# Changing a minibinder against TsaE, step by step

The target is the tRNA threonylcarbamoyladenosine biosynthesis protein TsaE from Spirochaetaceae.

Target sequence: MKIICKTHDETFNIGLKLGAKVKPGQIITLNGDLGAGKTVLAKGIGQSLEVKEDITSPTYNIICEYSGKIPYYHMDLYRISDYDEFEMLGVDHLLFGEGVTVIEWSERIQEYLPDDIIKIVINVDSDNNRILNIQGVEI

Starting binder sequence: MSEEERERYRRIRHKLFLIMRKIVEEIREIIESPNISEEERERYKEIREELREIYKELREEITKKIREN

Structure prediction before any mutation:
């Protein structure tokens, strides 16, 4: 499905709707260029899950773990070259735990992810709108 | 080991991940069912945690195997 967001608040609200639909163990892949609104979307998901902590980009830490009504994990695989390196982190068990995982730069391990994931790509158009392409959920 | 054998272990590790994910999902459905007692619910929670620990051990052993000559 394709959704056009003209403001940061609209992108955040899409995150709220996504967070209301996710179940324990849900994997969400979140891709797009720098400044496209990935963190805004991740914050919306987190708020729907009642995360009180400030949600920030995990690029340098690779993974951030948050507490909400269910656990919320935010991964950025920019520094990971392949699935073997991902396995060395020892965090793959979080992907079938009781929480929801958002993965940026998921193409590093895309072929190893299960089929029942939510896939999101955020692009910016020539009018500076955010174009969200969402697969694997109806909101 | 050969690269073919190493790739076979990678596929086994991946299948293990997918199977464990399905099992945990089914256990969650049982735990959330209104048809079981609180004692049964707690027993399934314990089984779930034991399975997670077994998965971690198996994954680590398979990964070690992949990295050996």
């Amino acid at each position: 499905m394709k959704i056009i967001c003209k403001t940061h608040d609209e992108t955040f609200n899409i995150g709220l709707k996504l967070g209301a639909k996710v179940k324990p163990g849900q994997i969400i892949t979140l891709n797009g260029d720098l400044g496209a609104g990935k963190t805004v979307l991740a914050k919306g998901i987190g708020q729907s899950l009642e995360v009180k902590e400030d949600i920030t980009s995990p690029t340098y830490n690779i993974i951030c773990e948050y507490s909400g009504k269910i656990p919320y994990y935010h991964m950025d695989l920019y520094r990971i070259s392949d699935y073997d390196e991902f396995e060395m982190l020892g965090v793959d068990h979080l992907l079938f735990g009781e929480g929801v995982t958002v993965i940026e730069w998921s193409e590093r391990i895309q072929e190893y992810l299960p089929d029942d994931i939510i896939k999101i790509v955020i692009n910016v158009d020539s009018d500076n709108n955010r174009i969200l392409n969402i697969q694997g959920v109806e909101i | 080991m050969s690269e073919e054998e190493r790739e076979r272990y990678r596929r086994i590790r991946h299948k293990l991940f997918l199977i464990m994910r399905k099992i945990v999902e089914e256990i969650r459905e049982i735990i959330e069912s209104p048809n079981i007692s609180e004692e049964e619910r707690e027993r399934y929670k314990e089984i779930r945690e034991e399975l997670r620990e077994i998965y971690k051990e198996l994954r680590e052993e398979i990964t070690k195997k992949i990295r050996e000559n």

All structures and effects on binding described here come from computation, not from experiment.

## Step 1: p.Ile12Leu

Binder Ile12, in helix 1, has no stable contact with the target. What does leucine do there?

Prediction: The change is predicted to be harmless, but brings no gain, so the starting design remains the running best. Leu12 also lacks a stable partner, which probably explains why the swap matters so little.

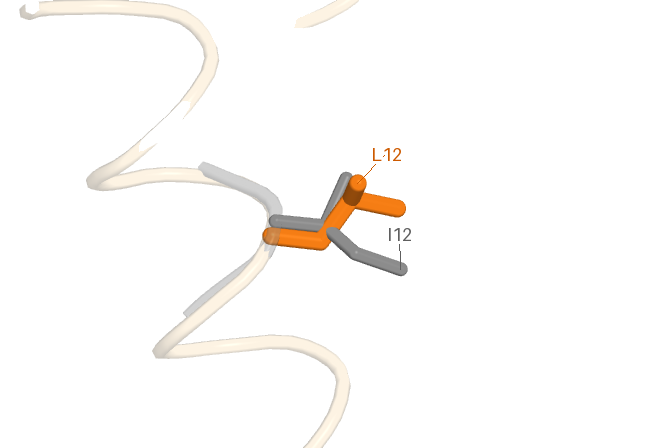
The p.Ile12Leu site, with the old side chain gray and the new one orange; target residues, blue in close-ups, are too distant to appear here. In every panel, a dashed line is a polar contact in that particular model; the text counts only contacts that most of the models share.

## Step 2: p.Arg21Leu

Binder Arg21, in helix 1, hydrogen-bonds to the backbone of target Gly25 and Leu95, lies against Phe96 and Pro114, and forms a salt bridge with Asp116. How does leucine compare?

Prediction: Predicted affinity decreases, and Arg21 stays. The variant cannot be placed reliably on the target. Leucine presumably lacks the reach and hydrogen bonding that this site rewards.

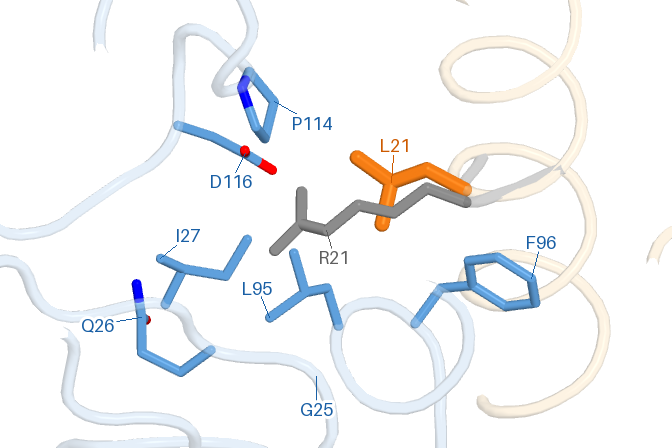
The p.Arg21Leu variant overlaid on the earlier pose, near target Gly25, Leu95, Phe96, Pro114 and Asp116.

## Step 3: p.Arg21Gln

What if neutral, polar glutamine replaces binder Arg21 and its links to the target backbone and Asp116?

Prediction: This is also a poorer predicted binder and is set aside. Its pose is uncertain, but the result suggests that hydrogen-bonding ability is not enough in a smaller side chain.

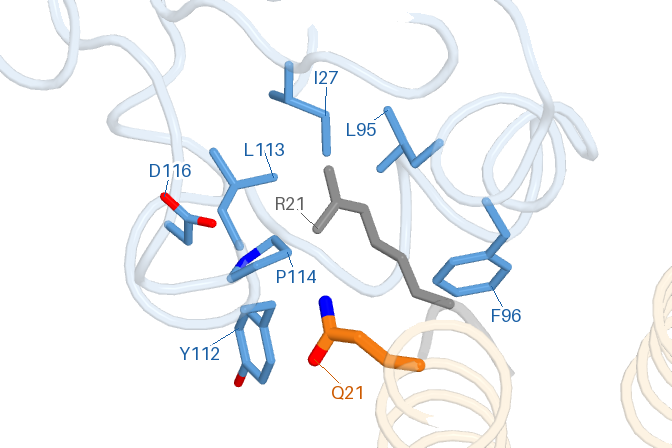
The p.Arg21Gln site with target Ile27, Leu95, Phe96, Pro114 and Asp116.

## Step 4: p.Met20Ala + p.Arg28Met + p.Tyr55Phe

In binder helix 1, Met20 rests on target Phe96, while Arg28 meets target Pro24, the Gly97 backbone and Glu98. Tyr55, in helix 2, hydrogen-bonds to target Asp92 and touches His93 and Phe96. What follows from changing all three?

Prediction: The combination is predicted to be harmful and is dropped. No dependable pose emerges. It removes nonpolar surface, a charge and a hydroxyl together, and any of these might matter.

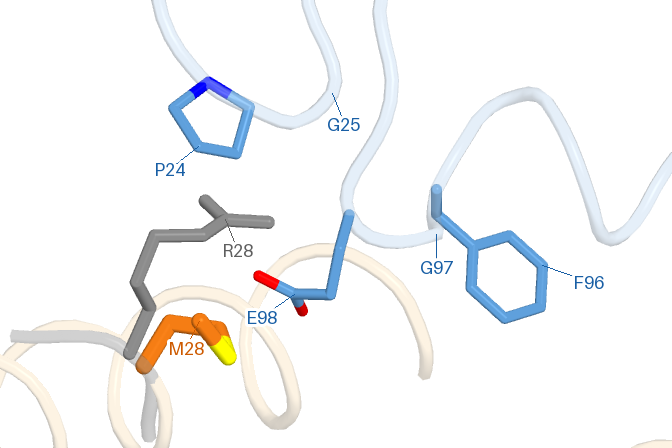
The p.Arg28Met site, overlaid on the earlier pose, with target Pro24, Gly97 and Glu98.

## Step 5: p.Arg21Trp + p.Lys56Leu + p.Arg59Lys

Binder Arg21 lies along target Phe96 and Pro114 and pairs with Asp116. In helix 2, Lys56 touches target His93, and Arg59 forms salt bridges with target Glu87 and Asp92. How do tryptophan, leucine and lysine fare?

Prediction: The modelled interface improves greatly, making this the running best. Trp21 contacts target Ile27, Phe96 and Pro114 and hydrogen-bonds to Asp116. Lys59 keeps the salt bridges, while Leu56 only grazes target His93. The broad indole ring plausibly suits its largely nonpolar surroundings, though this step cannot divide the credit.

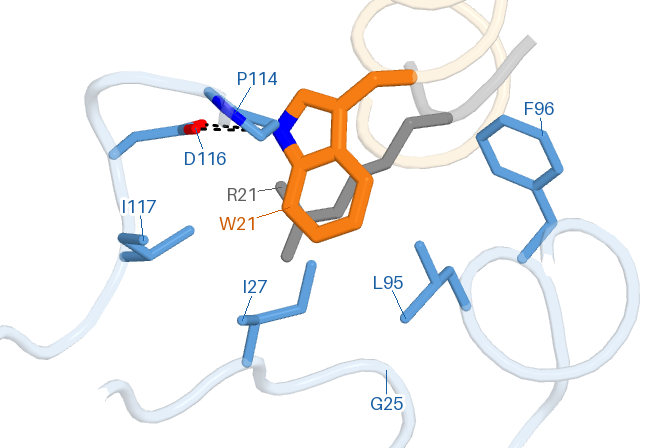
The p.Arg21Trp site among target Ile27, Leu95, Phe96, Pro114 and Asp116.

## Step 6: p.His14Gln

Binder His14, in helix 1, now sits against target Tyr83 and Tyr112 and hydrogen-bonds to the Tyr112 backbone. What is the effect of glutamine?

Prediction: The modelled interface deteriorates, so histidine is retained. Gln14 still touches target Tyr112 but loses Tyr83 and the hydrogen bond. A flat, polar ring may fit these tyrosines better than a flexible amide.

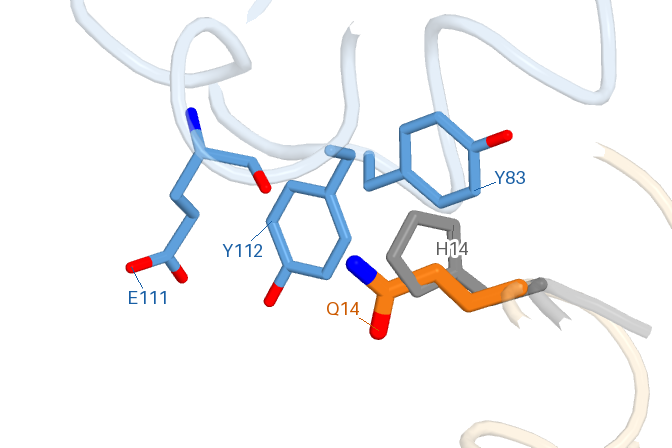
The p.His14Gln site beside target Tyr83, Glu111 and Tyr112.

## Step 7: p.Arg52Phe

In the running best, binder Arg52 of helix 2 merely brushes target Phe96 and Gly97. What happens with phenylalanine?

Prediction: Predicted affinity increases, and the change is carried forward. Phe52 settles against target Asp92, His93 and Phe96, and binder Arg67 gains a salt bridge with target Asp84. The ring likely covers surface that arginine left unused.

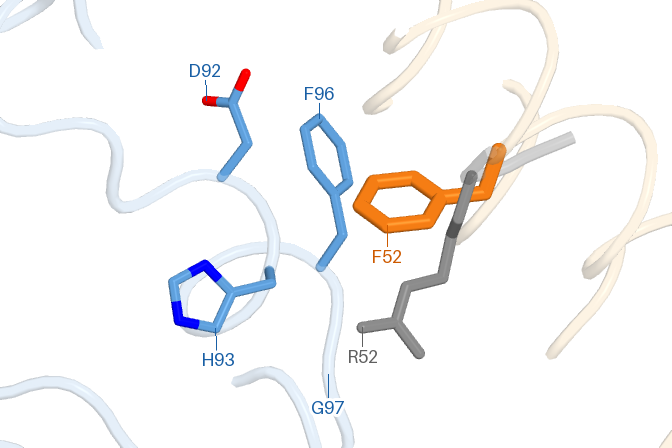
The p.Arg52Phe site with target Asp92, His93, Phe96 and Gly97.

## Step 8: p.Phe17Tyr + p.Leu18Lys + p.Arg28Lys

Along binder helix 1, Phe17 contacts target Leu95, Phe96 and Pro114, Leu18 touches that same proline, and Arg28 pairs with target Glu98. What do tyrosine and two lysines bring?

Prediction: The result is a far poorer predicted binder and is discarded. Tyr17 lies against target Phe96 and Tyr112, while Lys18 and Lys28 hydrogen-bond to the target backbone at Leu113 and Pro24, respectively. These bonds may not repay the lost nonpolar contact, but no single change is isolated.

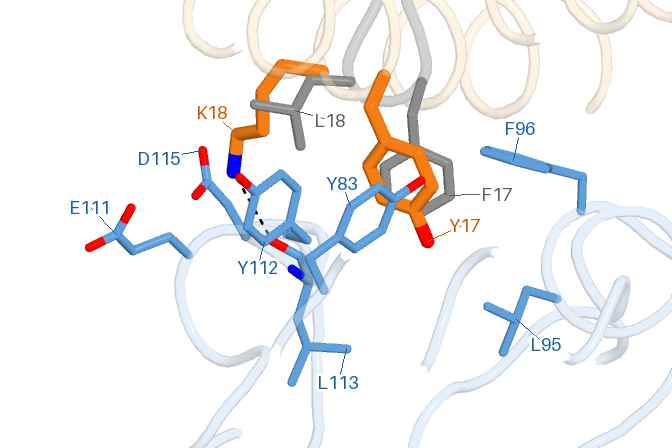
The p.Phe17Tyr + p.Leu18Lys sites near target Leu95, Phe96, Tyr112 and Leu113.

## Step 9: p.Trp21Arg

Binder Trp21 covers target Ile27, Phe96 and Pro114 and hydrogen-bonds to Asp116. What if the original arginine returns?

Prediction: Predicted affinity decreases sharply, and Trp21 stays. Arginine touches the same nonpolar residues, bonds to the target Gly25 backbone and forms a salt bridge with Asp116, but binder Val24 loses target Phe96. This isolates the value of tryptophan, whose broad ring seems to count for more than a charge pair.

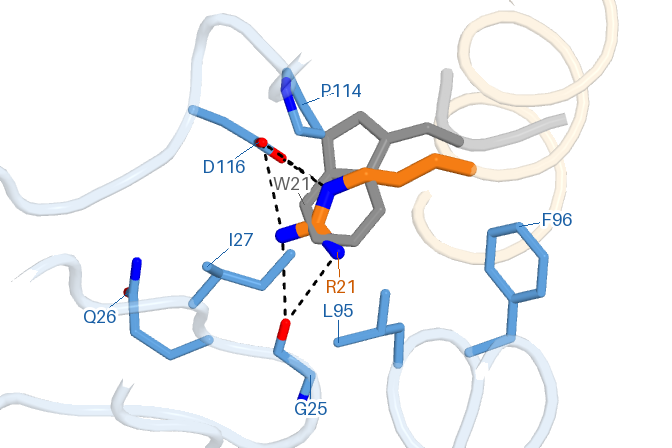
The p.Trp21Arg site with target Gly25, Ile27, Phe96, Pro114 and Asp116.

## Step 10: p.Lys59His

Binder Lys59 forms salt bridges with target Glu87 and Asp92. How does histidine behave between these acids?

Prediction: The change is predicted to be very harmful and is not kept. His59 hydrogen-bonds to target Glu87, but the salt bridges vanish. Being shorter and mostly neutral, histidine probably cannot complement the acidic pair.

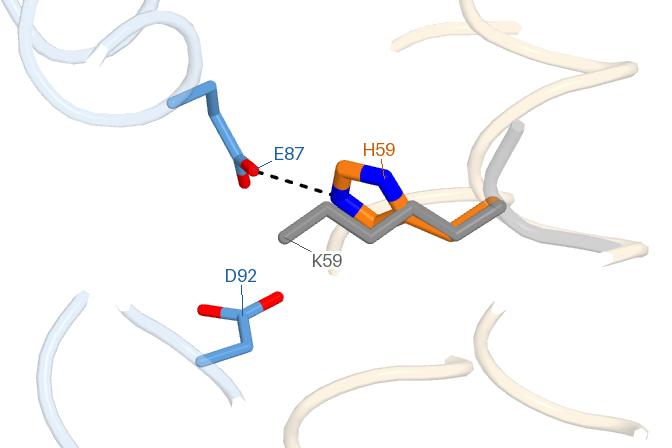
The p.Lys59His site beside target Glu87 and Asp92.

## Step 11: p.His14Leu

Binder His14 still contacts target Tyr83 and Tyr112, including the latter's backbone. What does nonpolar leucine do here?

Prediction: Leucine gives a poorer predicted binder, leaving the running best unchanged. Like glutamine, it keeps only the contact with target Tyr112. Hydrophobicity alone apparently cannot replace a ring that also hydrogen-bonds.

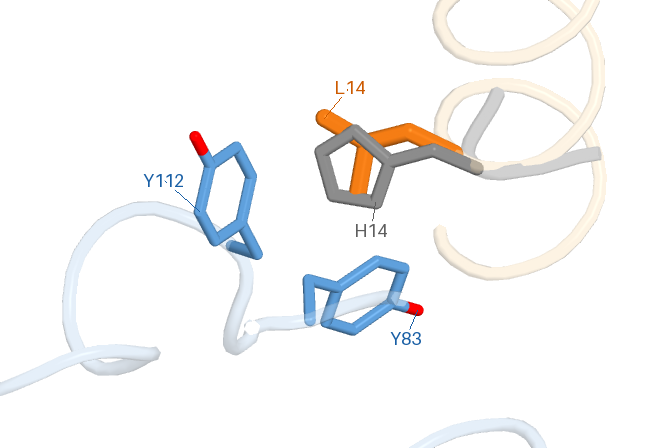
The p.His14Leu site with target Tyr83 and Tyr112.

## Step 12: p.Lys59Glu

What comes of reversing the charge of binder Lys59, the partner of target Glu87 and Asp92?

Prediction: The modelled interface deteriorates severely, so lysine remains. Glu59 forfeits the salt bridges and puts negative charge near target Asp92. Together with step 10, this points to a need for positive charge here.

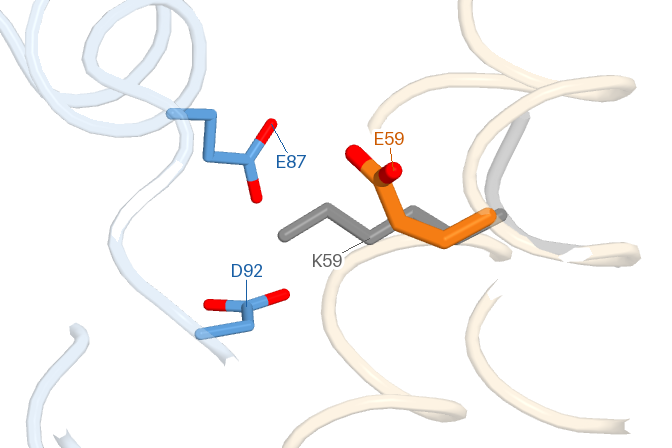
The p.Lys59Glu site near target Glu87 and Asp92.

## Step 13: p.Arg28Lys

Binder Arg28 forms a salt bridge with target Glu98. What does lysine do when introduced alone?

Prediction: Predicted affinity is essentially unchanged, and the running best keeps arginine. Lys28 trades the salt bridge for a hydrogen bond to the target Pro24 backbone. This tolerance suggests that the loss in step 8 comes mainly from binder position 17, 18 or both.

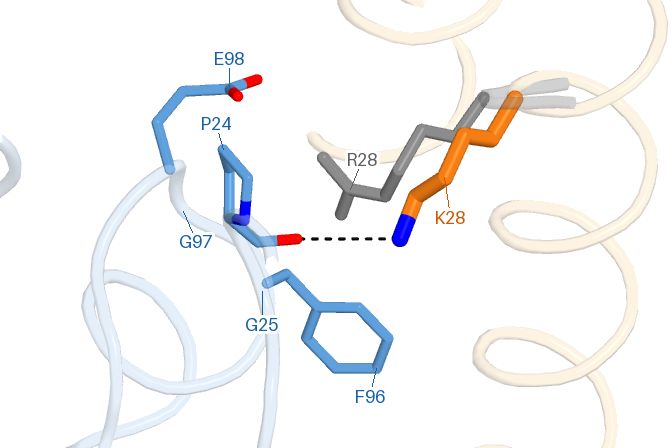
The p.Arg28Lys site with target Pro24, Gly97 and Glu98.

## Step 14: p.Phe17Ala + p.Arg48Lys + p.Leu56Phe

Binder Phe17 rests on target Leu95, Phe96 and Pro114. In helix 2, Arg48 pairs with target Glu98, and Leu56 now skims target Asp92. How does this combination fare?

Prediction: It is predicted to be strongly harmful and is left behind. Without a trustworthy pose, contacts cannot explain the loss or assign it to one change.

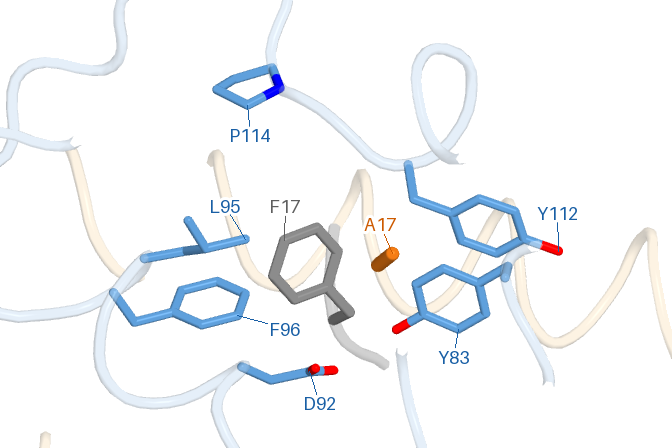
The p.Phe17Ala site among target Leu95, Phe96, Tyr112 and Pro114.

## Step 15: p.Phe17Asn + p.Arg28Lys + p.Tyr55Gln

Binder Phe17 and Tyr55 both touch target Phe96. Tyr55 also hydrogen-bonds to target Asp92, and Arg28 pairs with target Glu98. What if both rings become amides and the arginine becomes lysine?

Prediction: Predicted affinity decreases steeply, and none of the changes is kept. The binder shifts, with Asn17 bonding to the target Tyr112 backbone. Lys28 scarcely reaches target Pro24, and Gln55 only grazes target Phe96. Lost packing around that phenylalanine may contribute, though the effects cannot be separated.

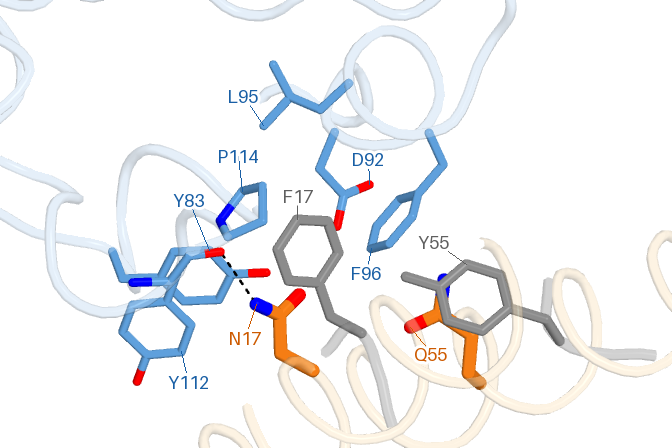
The p.Phe17Asn + p.Tyr55Gln sites with target Asp92, Leu95, Phe96 and Tyr112.

## Step 16: p.His14Arg + p.Leu18Met + p.Arg67Gln

Binder His14 meets target Tyr83 and Tyr112, Leu18 touches target Pro114, and Arg67, late in helix 2, pairs with target Asp84. What results from replacing them together?

Prediction: The modelled interface deteriorates, and the running best stands. Arg14 keeps contact with the tyrosines and pairs with target Asp84, but lacks histidine's backbone bond. Met18 touches target Tyr112, and Gln67 brushes target Met88. Binder Trp21 also loses its hydrogen bond to target Asp116, so several losses may outweigh the new salt bridge.

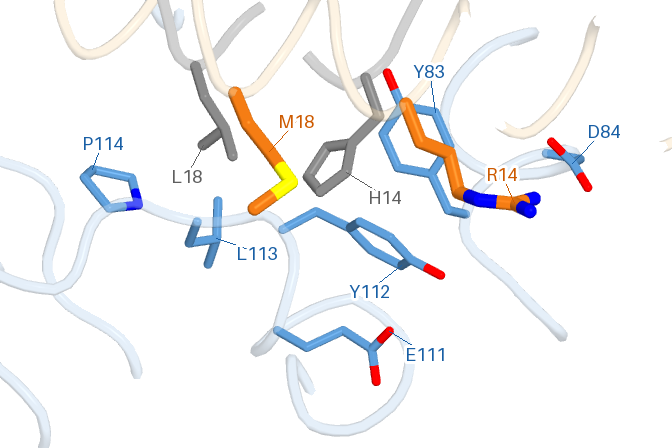
The p.His14Arg + p.Leu18Met sites near target Tyr83, Asp84, Tyr112 and Pro114.

## Step 17: p.Phe17Val

Binder Phe17 lies against target Leu95, Phe96 and Pro114. What is the effect of the smaller, branched valine?

Prediction: The change is predicted to be helpful and joins the running best. Val17 contacts target Tyr112 instead. Binder Arg13 gains target Tyr83, while His14 leaves that tyrosine and moves its backbone hydrogen bond from target Tyr112 to Glu111. A compact nonpolar residue may let the helix settle more favorably. However, similar rearrangements accompany the losses in steps 8 and 15, so contacts alone do not explain the gain.

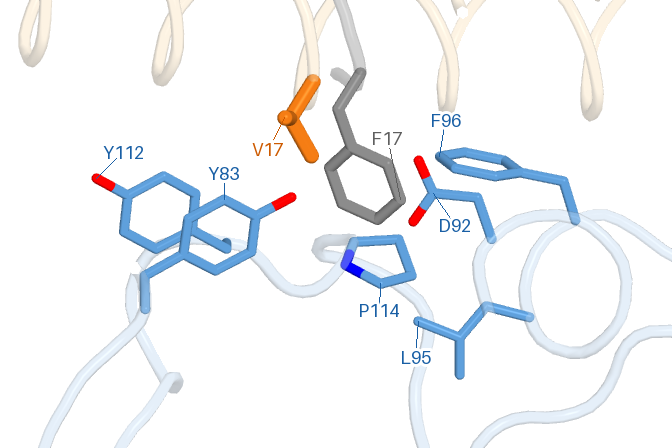
The p.Phe17Val site with target Tyr83, Leu95, Phe96, Tyr112 and Pro114.

## Step 18: p.Met20Gln + p.Tyr55Glu + p.Lys59Arg

Binder Met20 and Tyr55 contact target Phe96, with Tyr55 also bonding to target Asp92. Lys59 bridges target Glu87 and Asp92 and now hydrogen-bonds to Tyr83. How do glutamine, glutamate and arginine compare?

Prediction: This variant is a much poorer predicted binder and is not adopted. Its placement is unreliable, so any explanation is tentative. It may lose nonpolar cover for target Phe96 while bringing a repelling charge toward Asp92.

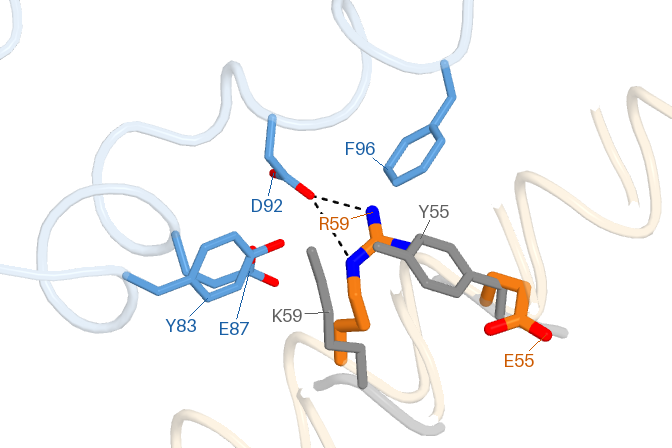
The p.Tyr55Glu + p.Lys59Arg sites beside target Tyr83, Glu87, Asp92 and Phe96.

## Step 19: p.Tyr55Asn

Binder Tyr55 leans on target Asp92 and Phe96 and hydrogen-bonds to the aspartate. What does asparagine do on its own?

Prediction: Predicted affinity decreases greatly, so tyrosine stays. Asn55 makes no lasting target contact, and binder Lys59 loses its hydrogen bond to target Tyr83. Asparagine is probably too short to reach. Losing Tyr55 may therefore also contribute to the outcomes of steps 15 and 18.

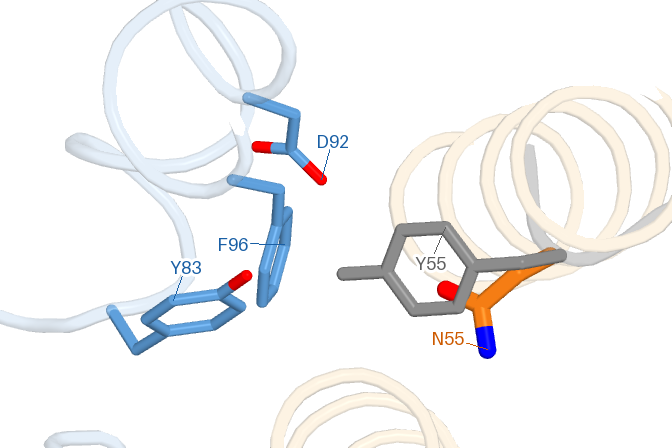
The p.Tyr55Asn site with target Tyr83, Asp92 and Phe96.

## The resulting design: p.Phe17Val + p.Arg21Trp + p.Arg52Phe + p.Lys56Leu + p.Arg59Lys

The overall best combines steps 5, 7 and 17. It is a far better predicted binder than the starting design, and its interface is modelled with confidence.

Final binder sequence: MSEEERERYRRIRHKLVLIMWKIVEEIREIIESPNISEEERERYKEIREELFEIYLELKEEITKKIREN

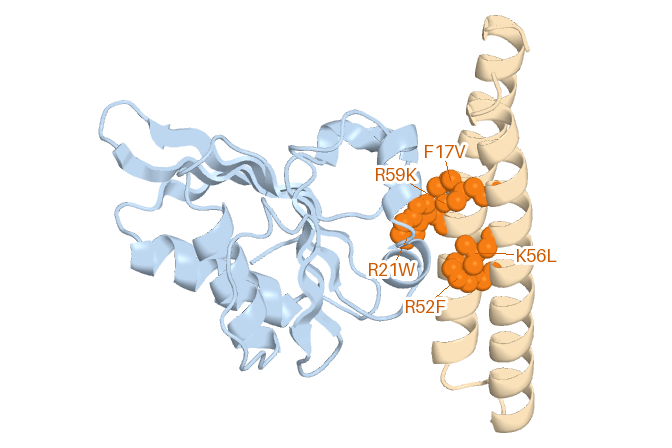
The whole final complex, with the target pale blue, the binder pale orange and the side chains that differ from the start as orange spheres.

## What this target wants from a binder

The predictions favor aromatic and nonpolar side chains around target Phe96. Binder Trp21 covers it along with target Ile27, Leu95 and Pro114, while Phe52 and Tyr55 span it and target Asp92. Binder Met20 and Val24 complete this cluster, though neither is tested alone. Size is not rewarded everywhere, since binder position 17 does better with valine than with phenylalanine.

Among polar contacts, the predictions favor a long, positively charged side chain at binder position 59, facing target Glu87 and Asp92, and histidine at position 14, beside target Glu111 and Tyr112. Binder position 28 accepts arginine or lysine, and position 12 isoleucine or leucine.

They disfavor giving up the binder's tryptophan at 21, placing a short polar residue at 55, removing or reversing the charge at 59, and replacing the ring at 14 with glutamine or leucine. A new salt bridge is no guarantee of higher predicted affinity when it displaces a well-fitted ring.